The starting design is an 80-residue minibinder set against a Bet v I/Major latex protein domain-containing protein from Escallonia. All structures and binding outcomes described here are computed predictions, and none comes from an assay.

Target sequence: MHGKLSSEVTINVPASEAWDLYGTLKLADVVIPEFFSKIDVLKGDGEVGTVLKLFFNPGALFYAFEETIVTIDNKKMIKETDASKGGYLDMGFNLYRIRYDVIPKTRNSCITRVTVEYDLKEGWIYNTSHVSLLPFMGFLRAGSAYLLANTKSKTSD

Starting binder sequence: MERNKYYFDIFLTKKEFKKFKSKPPAFQKEFKNLKIKFHKDDDGNLTPVVSFPVEDNDPDSFDKKFKKLQKSFASFFKEV

Folding the sequences together gives this model.
């Protein structure tokens, strides 16, 4: 079964500032405090082919998995990462892809979008229960809080 | 004051789409915003997609609808 889930929100920061967060490894630093015990860069420096190992907090479905950056389009402001070892791939997923889009709206606002794309092997359909947008909406909220705090440092009280 | 926008898309095989057209599932009446569209890949191939655009400020409500919808599609196509 092949599906996509997306959530988006408009934020009052320039698209370039949002892209500096979502299009780079800075996002990892923003999401670790709430969502992971750590994130290791196994290969690369944020370009296509960069491999990350994500370690979940205790009580998660699995301990860790690896993801690989498969797309960076700086013109369209698109980044995609695929689960590439362990975790989701051990649970019958042929594909588990996270995509971030930054879409300019005005000079000082943009839309930030997260998309989960998945494909489950035949006979593994019950594992759709482990596909949720909730964690990634959390990433968007943490990212938005970070961006707004940095933008507000420029305006007086 | 901007609401969160949610999208859920299920990609159908040609066999699944033929069944969907010939005998629409009863659960589609529960989802009034359901749309059928076609996704074009880089080679120009068209894949049928059942799409559910939602505007909602409650992410838990969307997550429940999504999980119900996936279960319903899985059950509907397994009956073939």
């Amino acid at each position: 079964m092949h599906g996509k889930l997306s959530s988006e929100v408009t934020i009052n920061v320039p698209a370039s500032e949002a892209w500096d967060l979502y299009g780079t490894l800075k996002l990892a630093d923003v999401v670790i405090p709430e969502f992971f015990s750590k994130i290791d860069v196994l290969k690369g420096d944020g370009e296509v082919g960069t491999v990350l190992k994500l370690f979940f907090n205790p009580g998660a479905l699995f301990y860790a998995f690896e993801e690989t950056i498969v797309t960076i389009d700086n013109k369209k402001m698109i980044k995609e990462t695929d689960a590439s070892k362990g975790g989701y791939l051990d649970m019958g997923f042929n594909l588990y892809r996270i995509r971030y889009d930054v879409i300019p709206k005005t000079r000082n606002s943009c839309i930030t979008r997260v998309t989960v794309e998945y494909d489950l092997k035949e006979g593994w359909i019950y594992n759709t229960s482990h596909v949720s947008l909730l964690p990634f909406m959390g990433f968007l909220r943490a990212g938005s809080a970070y961006l707004l705090a940095n933008t507000k440092s420029k305006t007086s009280d | 004051m901007e609401r969160n926008k949610y999208y859920f898309d299920i990609f159908l095989t040609k066999k699944e789409f033929k069944k969907f057209k010939s005998k629409p599932p009863a659960f589609q009446k529960e989802f009034k915003n359901l749309k059928i569209k076609f996704h074009k890949d880089d080679d120009g191939n068209l894949t049928p997609v059942v799409s559910f655009p939602v505007e909602d400020n409650d992410p838990d409500s969307f997550d429940k609808k999504f999980k119900k919808l996936q279960k319903s599609f899985a059950s509907f196509f397994k009956e073939v």

The binder's first strand runs antiparallel to the target's N-terminal strand, with Lys5, Tyr7, Asp9 and Phe11 forming backbone hydrogen bonds to target Glu8, Ser6, Lys4 and His2. Its third helix covers a largely nonpolar surface that includes target Leu5, Tyr118, Ile125, Val131, Leu133, Leu134 and Met137. Residues below are the binder's unless marked as the target's, and each variant is compared with the working design, the best so far.

## Variant 1: K5H, Y6M, K78F

Lys5 pairs with target Glu8, Tyr6 rests on target Ser7 and Met137, and Lys78 grazes target Ile125. Predicted affinity is essentially unchanged. His5 and Met6 keep their predecessors' contacts and Phe78 lies against target Glu122 and Ile125, with no net benefit.

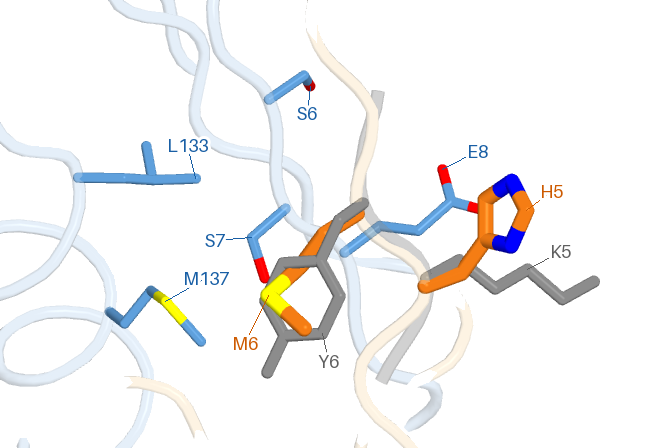
Y6M and K5H near target Ser7, Glu8 and Met137, with old side chains gray, new ones orange and target residues blue. Each close-up shows one of several predicted models, with close polar atoms joined by dashes; the text follows the consensus of the predictions, so the two can differ.

## Variant 2: R3K, K5Q, F11V

Arg3 brushes target Glu8, Lys5 pairs with it, and Phe11 lies on target His2 and Lys4. The combination is expected to reduce affinity sharply. No reliable pose emerges; losing the ring that covers the end of the paired strands is one possible cause.

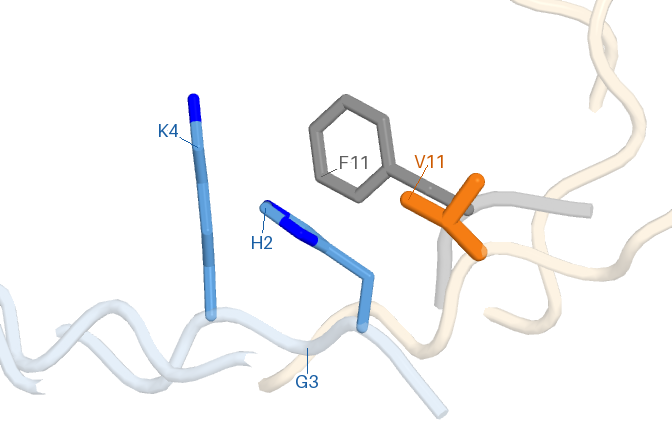
F11V beside target His2, Gly3 and Lys4.

## Variant 3: Y7I, F66L

Tyr7 covers target Ser6 and Glu8, and Phe66 contacts target Leu5, Tyr118 and Val131. Little change in affinity is expected. Ile7 keeps only the backbone pairing and Leu66 only target Leu5. Gln70 trades its hydrogen bond to target Tyr118 for bonds to the backbone of target Thr128 and Val131, perhaps offsetting the lost packing.

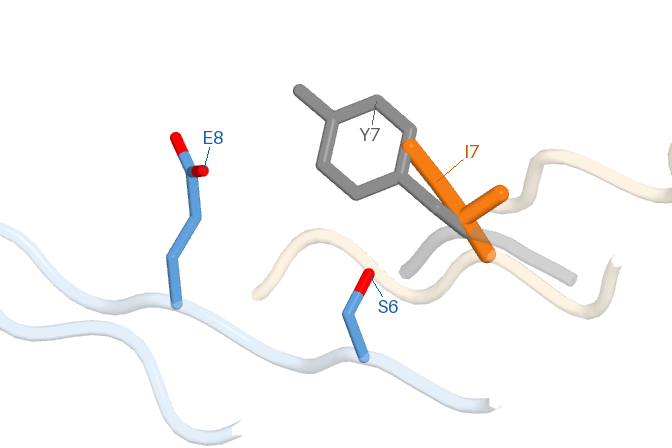
Y7I beside target Ser6 and Glu8.

## Variant 4: I10L, D63E, F66L

Ile10 skims the target's N-terminus, Asp63 hydrogen-bonds to target Ser132 and touches target Leu134, and Phe66 sits on target Leu5, Tyr118 and Val131. This set is expected to enhance affinity and becomes the working design. Leu10 packs against target Met1, and the longer Glu63 keeps its bond while also resting on target Ser132. With Leu66 present, Gln70 again turns to the target Thr128 backbone. A closer fit is plausible, though no single substitution can be credited.

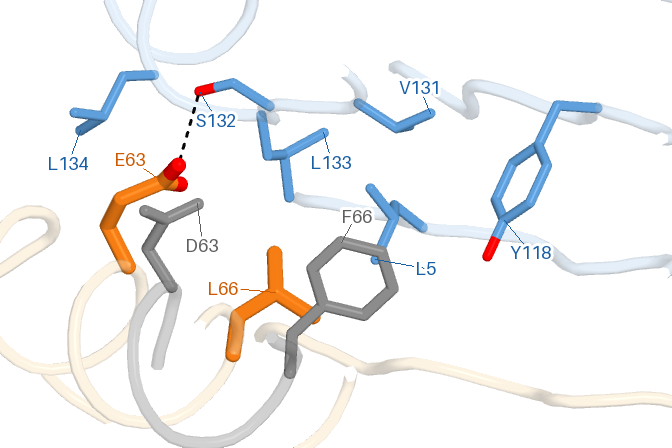
D63E and F66L near target Leu5, Tyr118, Val131, Ser132 and Leu134.

## Variant 5: F11Y, L66F

Phe11 rests on target His2 and Lys4, and Leu66 on target Leu5. The pair is expected to reduce affinity. Tyr11 keeps the same contacts, while Phe66 regains target Val131 and Gln70 swings from the target Thr128 backbone back to target Tyr118. The bulkier ring may hinder that backbone bond, although the new hydroxyl could also contribute.

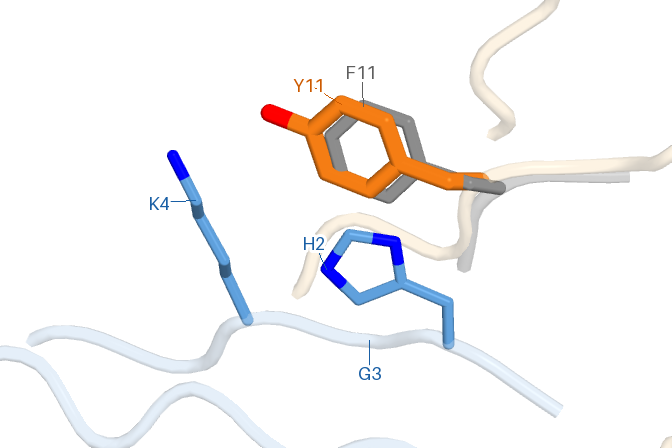
F11Y beside target His2, Gly3 and Lys4.

## Variant 6: Y7L, E63I, Q70N

Tyr7 lies on target Ser6, Glu63 bonds to target Ser132, and Gln70 bonds to the backbone of target Thr128 and Val131. Expected affinity falls. Ile63 touches target Leu133, Leu134 and Met137, but positions 63 and 70 both lose their hydrogen bonds, and Leu7 keeps only its backbone pairing. The added nonpolar contact apparently cannot compensate.

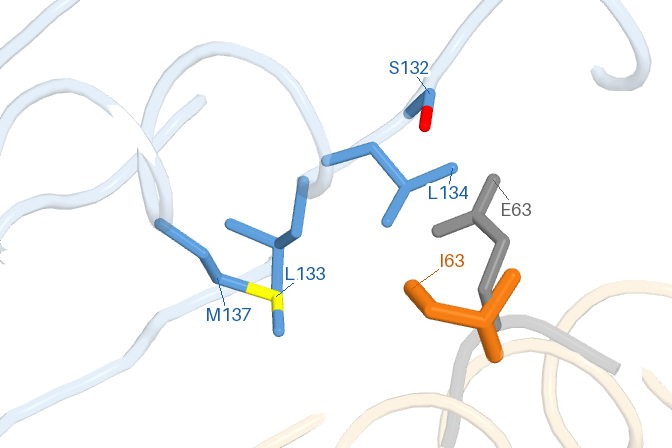
E63I near target Ser132, Leu133, Leu134 and Met137.

## Variant 7: D9E

Asp9 pairs with target Lys4 through its backbone. The substitution is expected to leave affinity about the same. Glu9 preserves both pairing and charge, so side-chain length seems to matter little here.

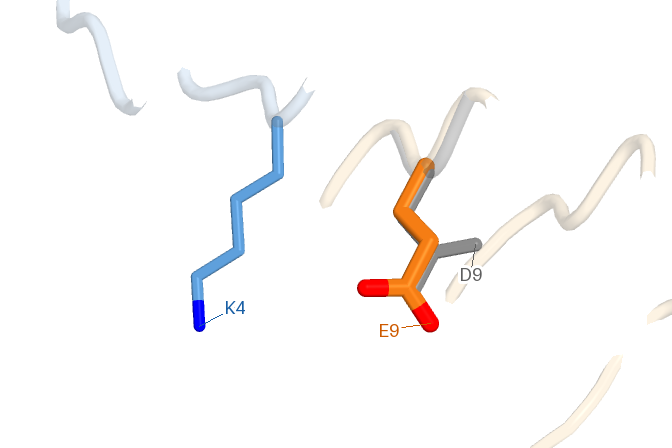
D9E beside target Lys4.

## Variant 8: Q70T

Gln70 rests on target Thr128 and bonds to the backbone there and at target Val131. This lone substitution is expected to reduce affinity. Thr70 still touches target Thr128 but is probably too short to make those bonds, and a new salt bridge from Glu2 to target Lys105 does not make up the loss.

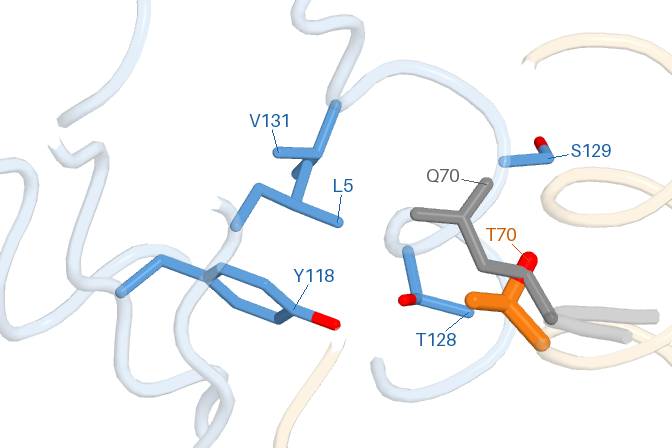
Q70T near target Thr128, Ser129 and Val131.

## Variant 9: K5Y, Q70Y, F77I

Lys5 pairs with target Glu8, Gln70 holds the target backbone, and Phe77 grazes target Met1 and Ile125. A reduction in affinity is predicted. Tyr5 keeps the pairing and Ile77 meets target Ile125. Tyr70 spreads over target Met1, Tyr118, Thr128 and Val131, bonding to that tyrosine, but gives up the backbone bonds. As with asparagine and threonine, their absence is the likely cost.

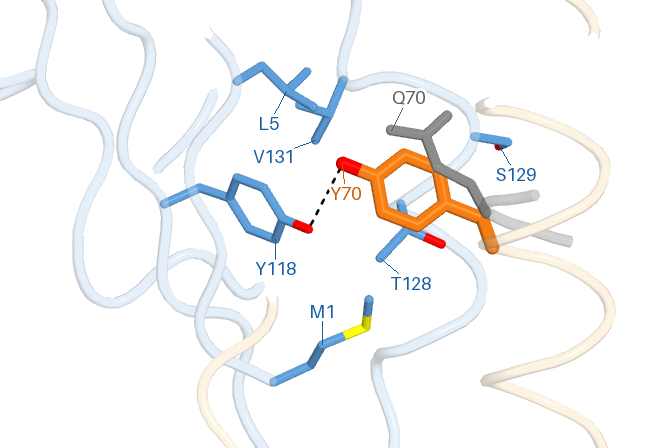
Q70Y near target Met1, Tyr118, Thr128 and Val131.

## Variant 10: D60S, L66K, E79L

Asp60 brushes target Leu134, Leu66 sits on target Leu5, and Glu79 has no lasting contact. Together the substitutions are expected to reduce affinity. Lys66 bonds to the target Val131 backbone and Leu79 reaches target Ile125, but Gln70 loses its bond to target Thr128 and Ala74 leaves target Ile125 and Tyr126. A charge in this nonpolar site may unsettle the helix's fit.

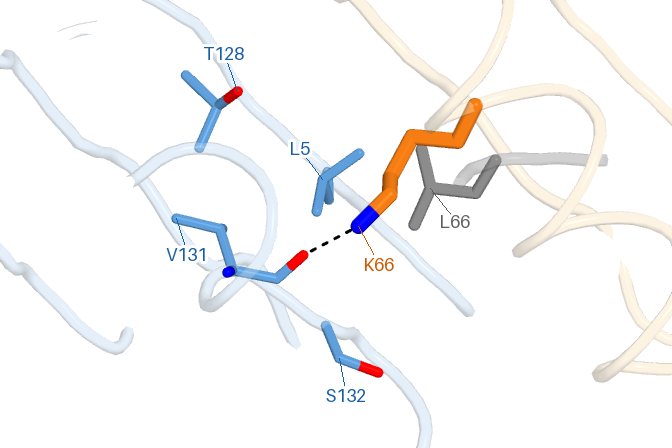
L66K near target Leu5, Thr128, Val131 and Ser132.

## Variant 11: F62L

Phe62 makes only glancing contact with target Leu133 in the working design. Leucine here is expected to reduce affinity. Leu62 touches target Met137 instead, and the contacts offer no clear explanation.

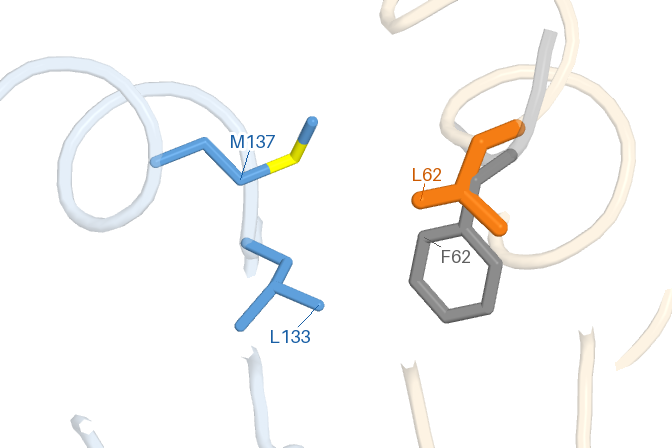
F62L beside target Leu133 and Met137.

## Variant 12: Y7F, F8K, E63D

Tyr7 lies on target Ser6, Phe8 on target Leu5, and Glu63 on target Ser132 and Leu134. Predicted affinity drops steeply. The complex cannot be placed with confidence. Since Y7F is conservative and Asp63 served in the starting design, the chief suspect is Lys8, a charge facing a leucine.

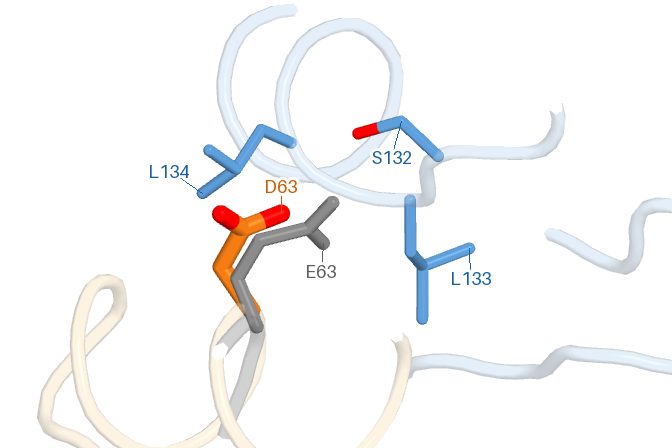
E63D, overlaid on the earlier design's pose, near target Ser132, Leu133 and Leu134.

## Variant 13: D9Q, F11Y, A74E

Asp9 and Phe11 pair with target Lys4 and His2, while Ala74 sits against target Ile125 and Tyr126. The three are expected to reduce affinity greatly. Strand pairing survives, but Glu74 leaves target Ile125 and bonds to target Thr128, on which Gln70 no longer rests. A large, charged residue may crowd this spot, though the strand substitutions could share responsibility.

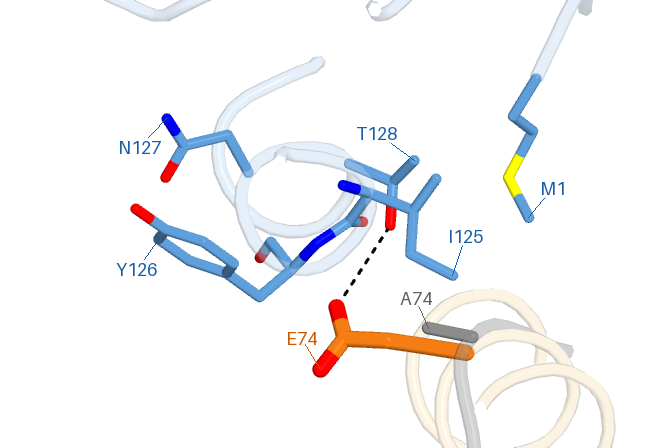
A74E near target Ile125, Tyr126 and Thr128.

## Variant 14: F73E

Phe73 lightly touches target Met1. Its replacement is expected to reduce affinity. Glu73 contacts that methionine and bonds to target Tyr118 and Thr128, yet Leu10 loses target Met1 and Ala74 loses target Ile125. The new bonds probably fail to repay the disturbed packing and the partial burial of a carboxylate.

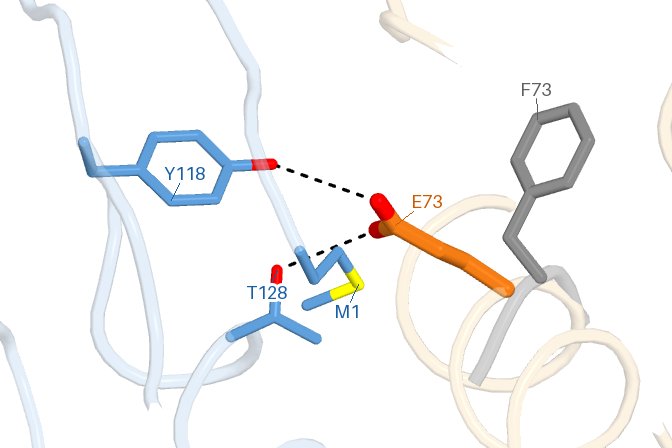
F73E near target Met1, Tyr118 and Thr128.

## Variant 15: Y6N, V54A

Tyr6 rests on target Ser7 and Met137, whereas Val54 makes no steady contact. An enhancement of affinity is expected, and both substitutions enter the working design. Asn6 hydrogen-bonds to target Ser7 and touches target Leu133 and Met137, and Asn4 also bonds to that serine. A small amide seems well matched to the hydroxyl, although an indirect effect of Ala54 cannot be excluded.

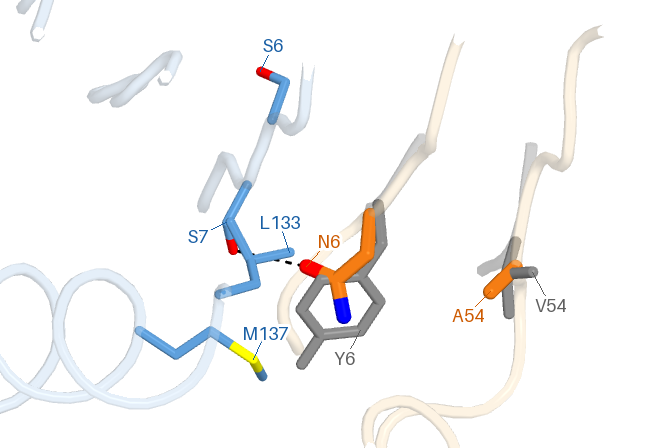
Y6N and V54A, with target Ser6, Ser7, Leu133 and Met137.

## Variant 16: F62L

In the present working design, Phe62 packs against target Leu133. The substitution is expected to enhance affinity and is carried forward. Leu62 contacts target Met137, which Asn4, Asn6 and Pro59 release, and Leu66 gains target Leu133. The same substitution was unfavorable in variant 11, so its value depends on Y6N, V54A or both. Removing the Tyr6 ring may let the leucines settle differently.

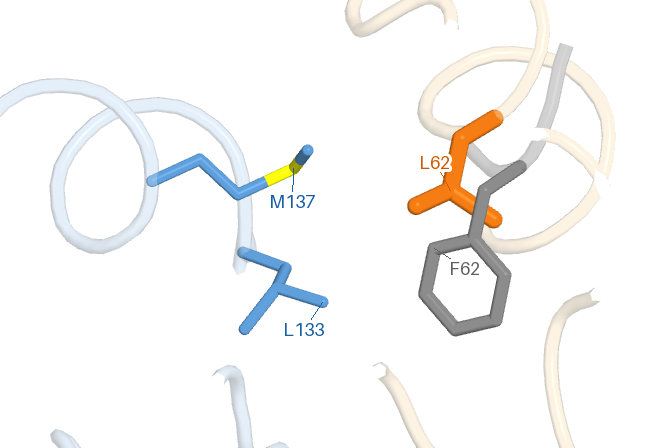
F62L with target Leu133 and Met137.

## Variant 17: N4F

Asn4 hydrogen-bonds to target Ser7. Phenylalanine is expected to reduce affinity severely. No dependable pose is found, possibly because the ring removes that bond and fits poorly in the loop leading into the strand.

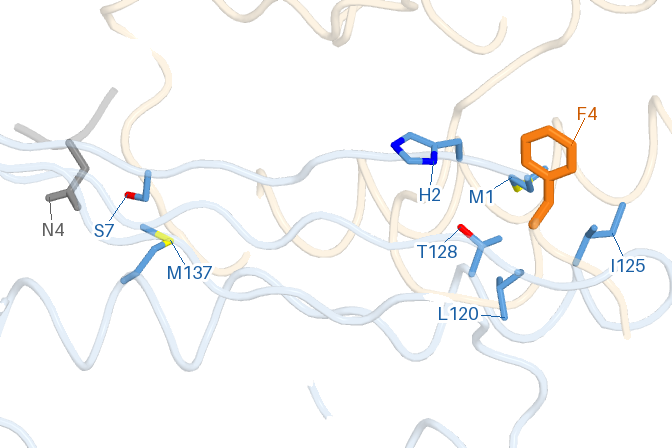
N4F, overlaid on the earlier design's pose, with target residues including Ser7 and Met137.

## Variant 18: F8V, D42L, K78M

Phe8 lies on target Leu5, Asp42 has no stable contact, and Lys78 touches target Tyr126. A large reduction in affinity is predicted. Val8 still meets target Leu5 and Met78 adds target Ile125, but Gln70 and Lys71 lose target Ser129. Valine may underfill the space of the ring, though its effect is not isolated.

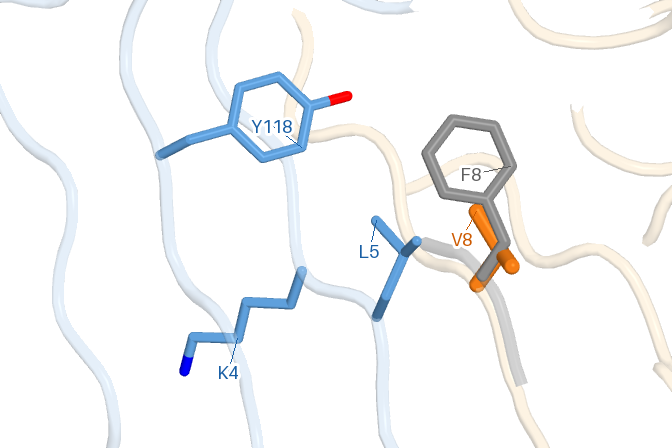
F8V near target Lys4, Leu5 and Tyr118.

## Variant 19: E2K

Glu2 touches and hydrogen-bonds to target Thr10. Reversing its charge is expected to have little effect on affinity. Lys2 keeps the contact without the bond, suggesting that this peripheral interaction contributes little.

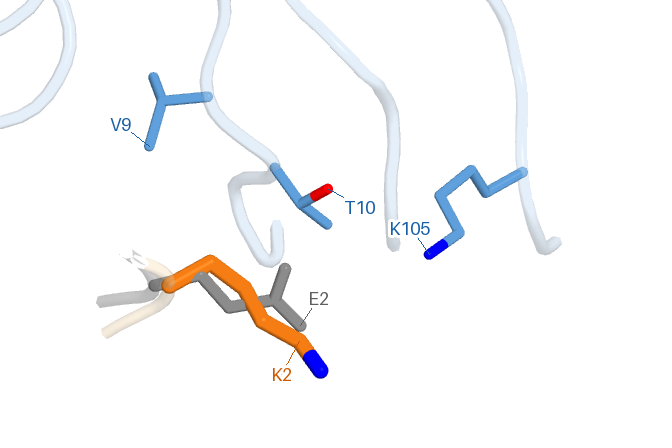
E2K near target Val9, Thr10 and Lys105.

## The final design

The best design is variant 16, which carries Y6N, I10L, V54A, F62L, D63E and F66L. It has a confidently modelled interface and is expected to bind far more strongly than the starting design.

Final binder sequence: MERNKNYFDLFLTKKEFKKFKSKPPAFQKEFKNLKIKFHKDDDGNLTPVVSFPAEDNDPDSLEKKLKKLQKSFASFFKEV

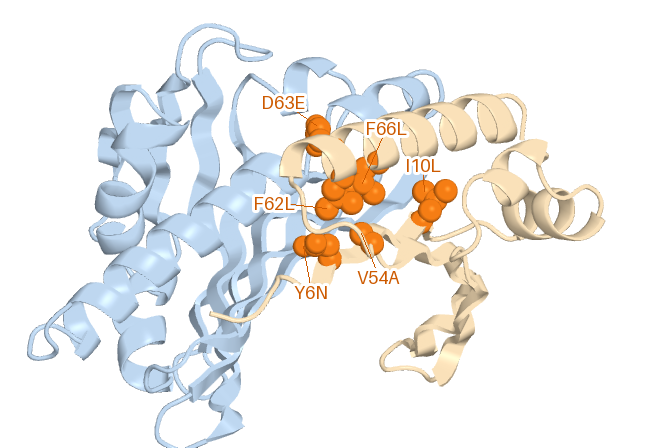
The final complex, with the target pale blue, the binder pale orange and the side chains that differ from the start as orange spheres.

The predictions favor a binder that pairs with the target's N-terminal strand through positions 5, 7, 9 and 11 and lays a helix over the adjoining nonpolar surface. They favor phenylalanine at 8, against target Leu5, and at 11, against target His2 and Lys4, although both were replaced only alongside other residues. Leucines suit 10 and 66, and also 62 once Asn6 and Ala54 are present. Position 73 appears to need a nonpolar side chain and 74 a small one.

The favored polar contacts are Asn4 and Asn6 with target Ser7, Glu63 with target Ser132, and Gln70 with the backbone of target Thr128 and Val131. Positions 2 and 9 tolerate the single substitutions tried. The predictions argue against a bulky ring at 4, any tested replacement for Gln70, and charges at 8, 66, 73 or 74, even where a charged side chain finds a new hydrogen bond.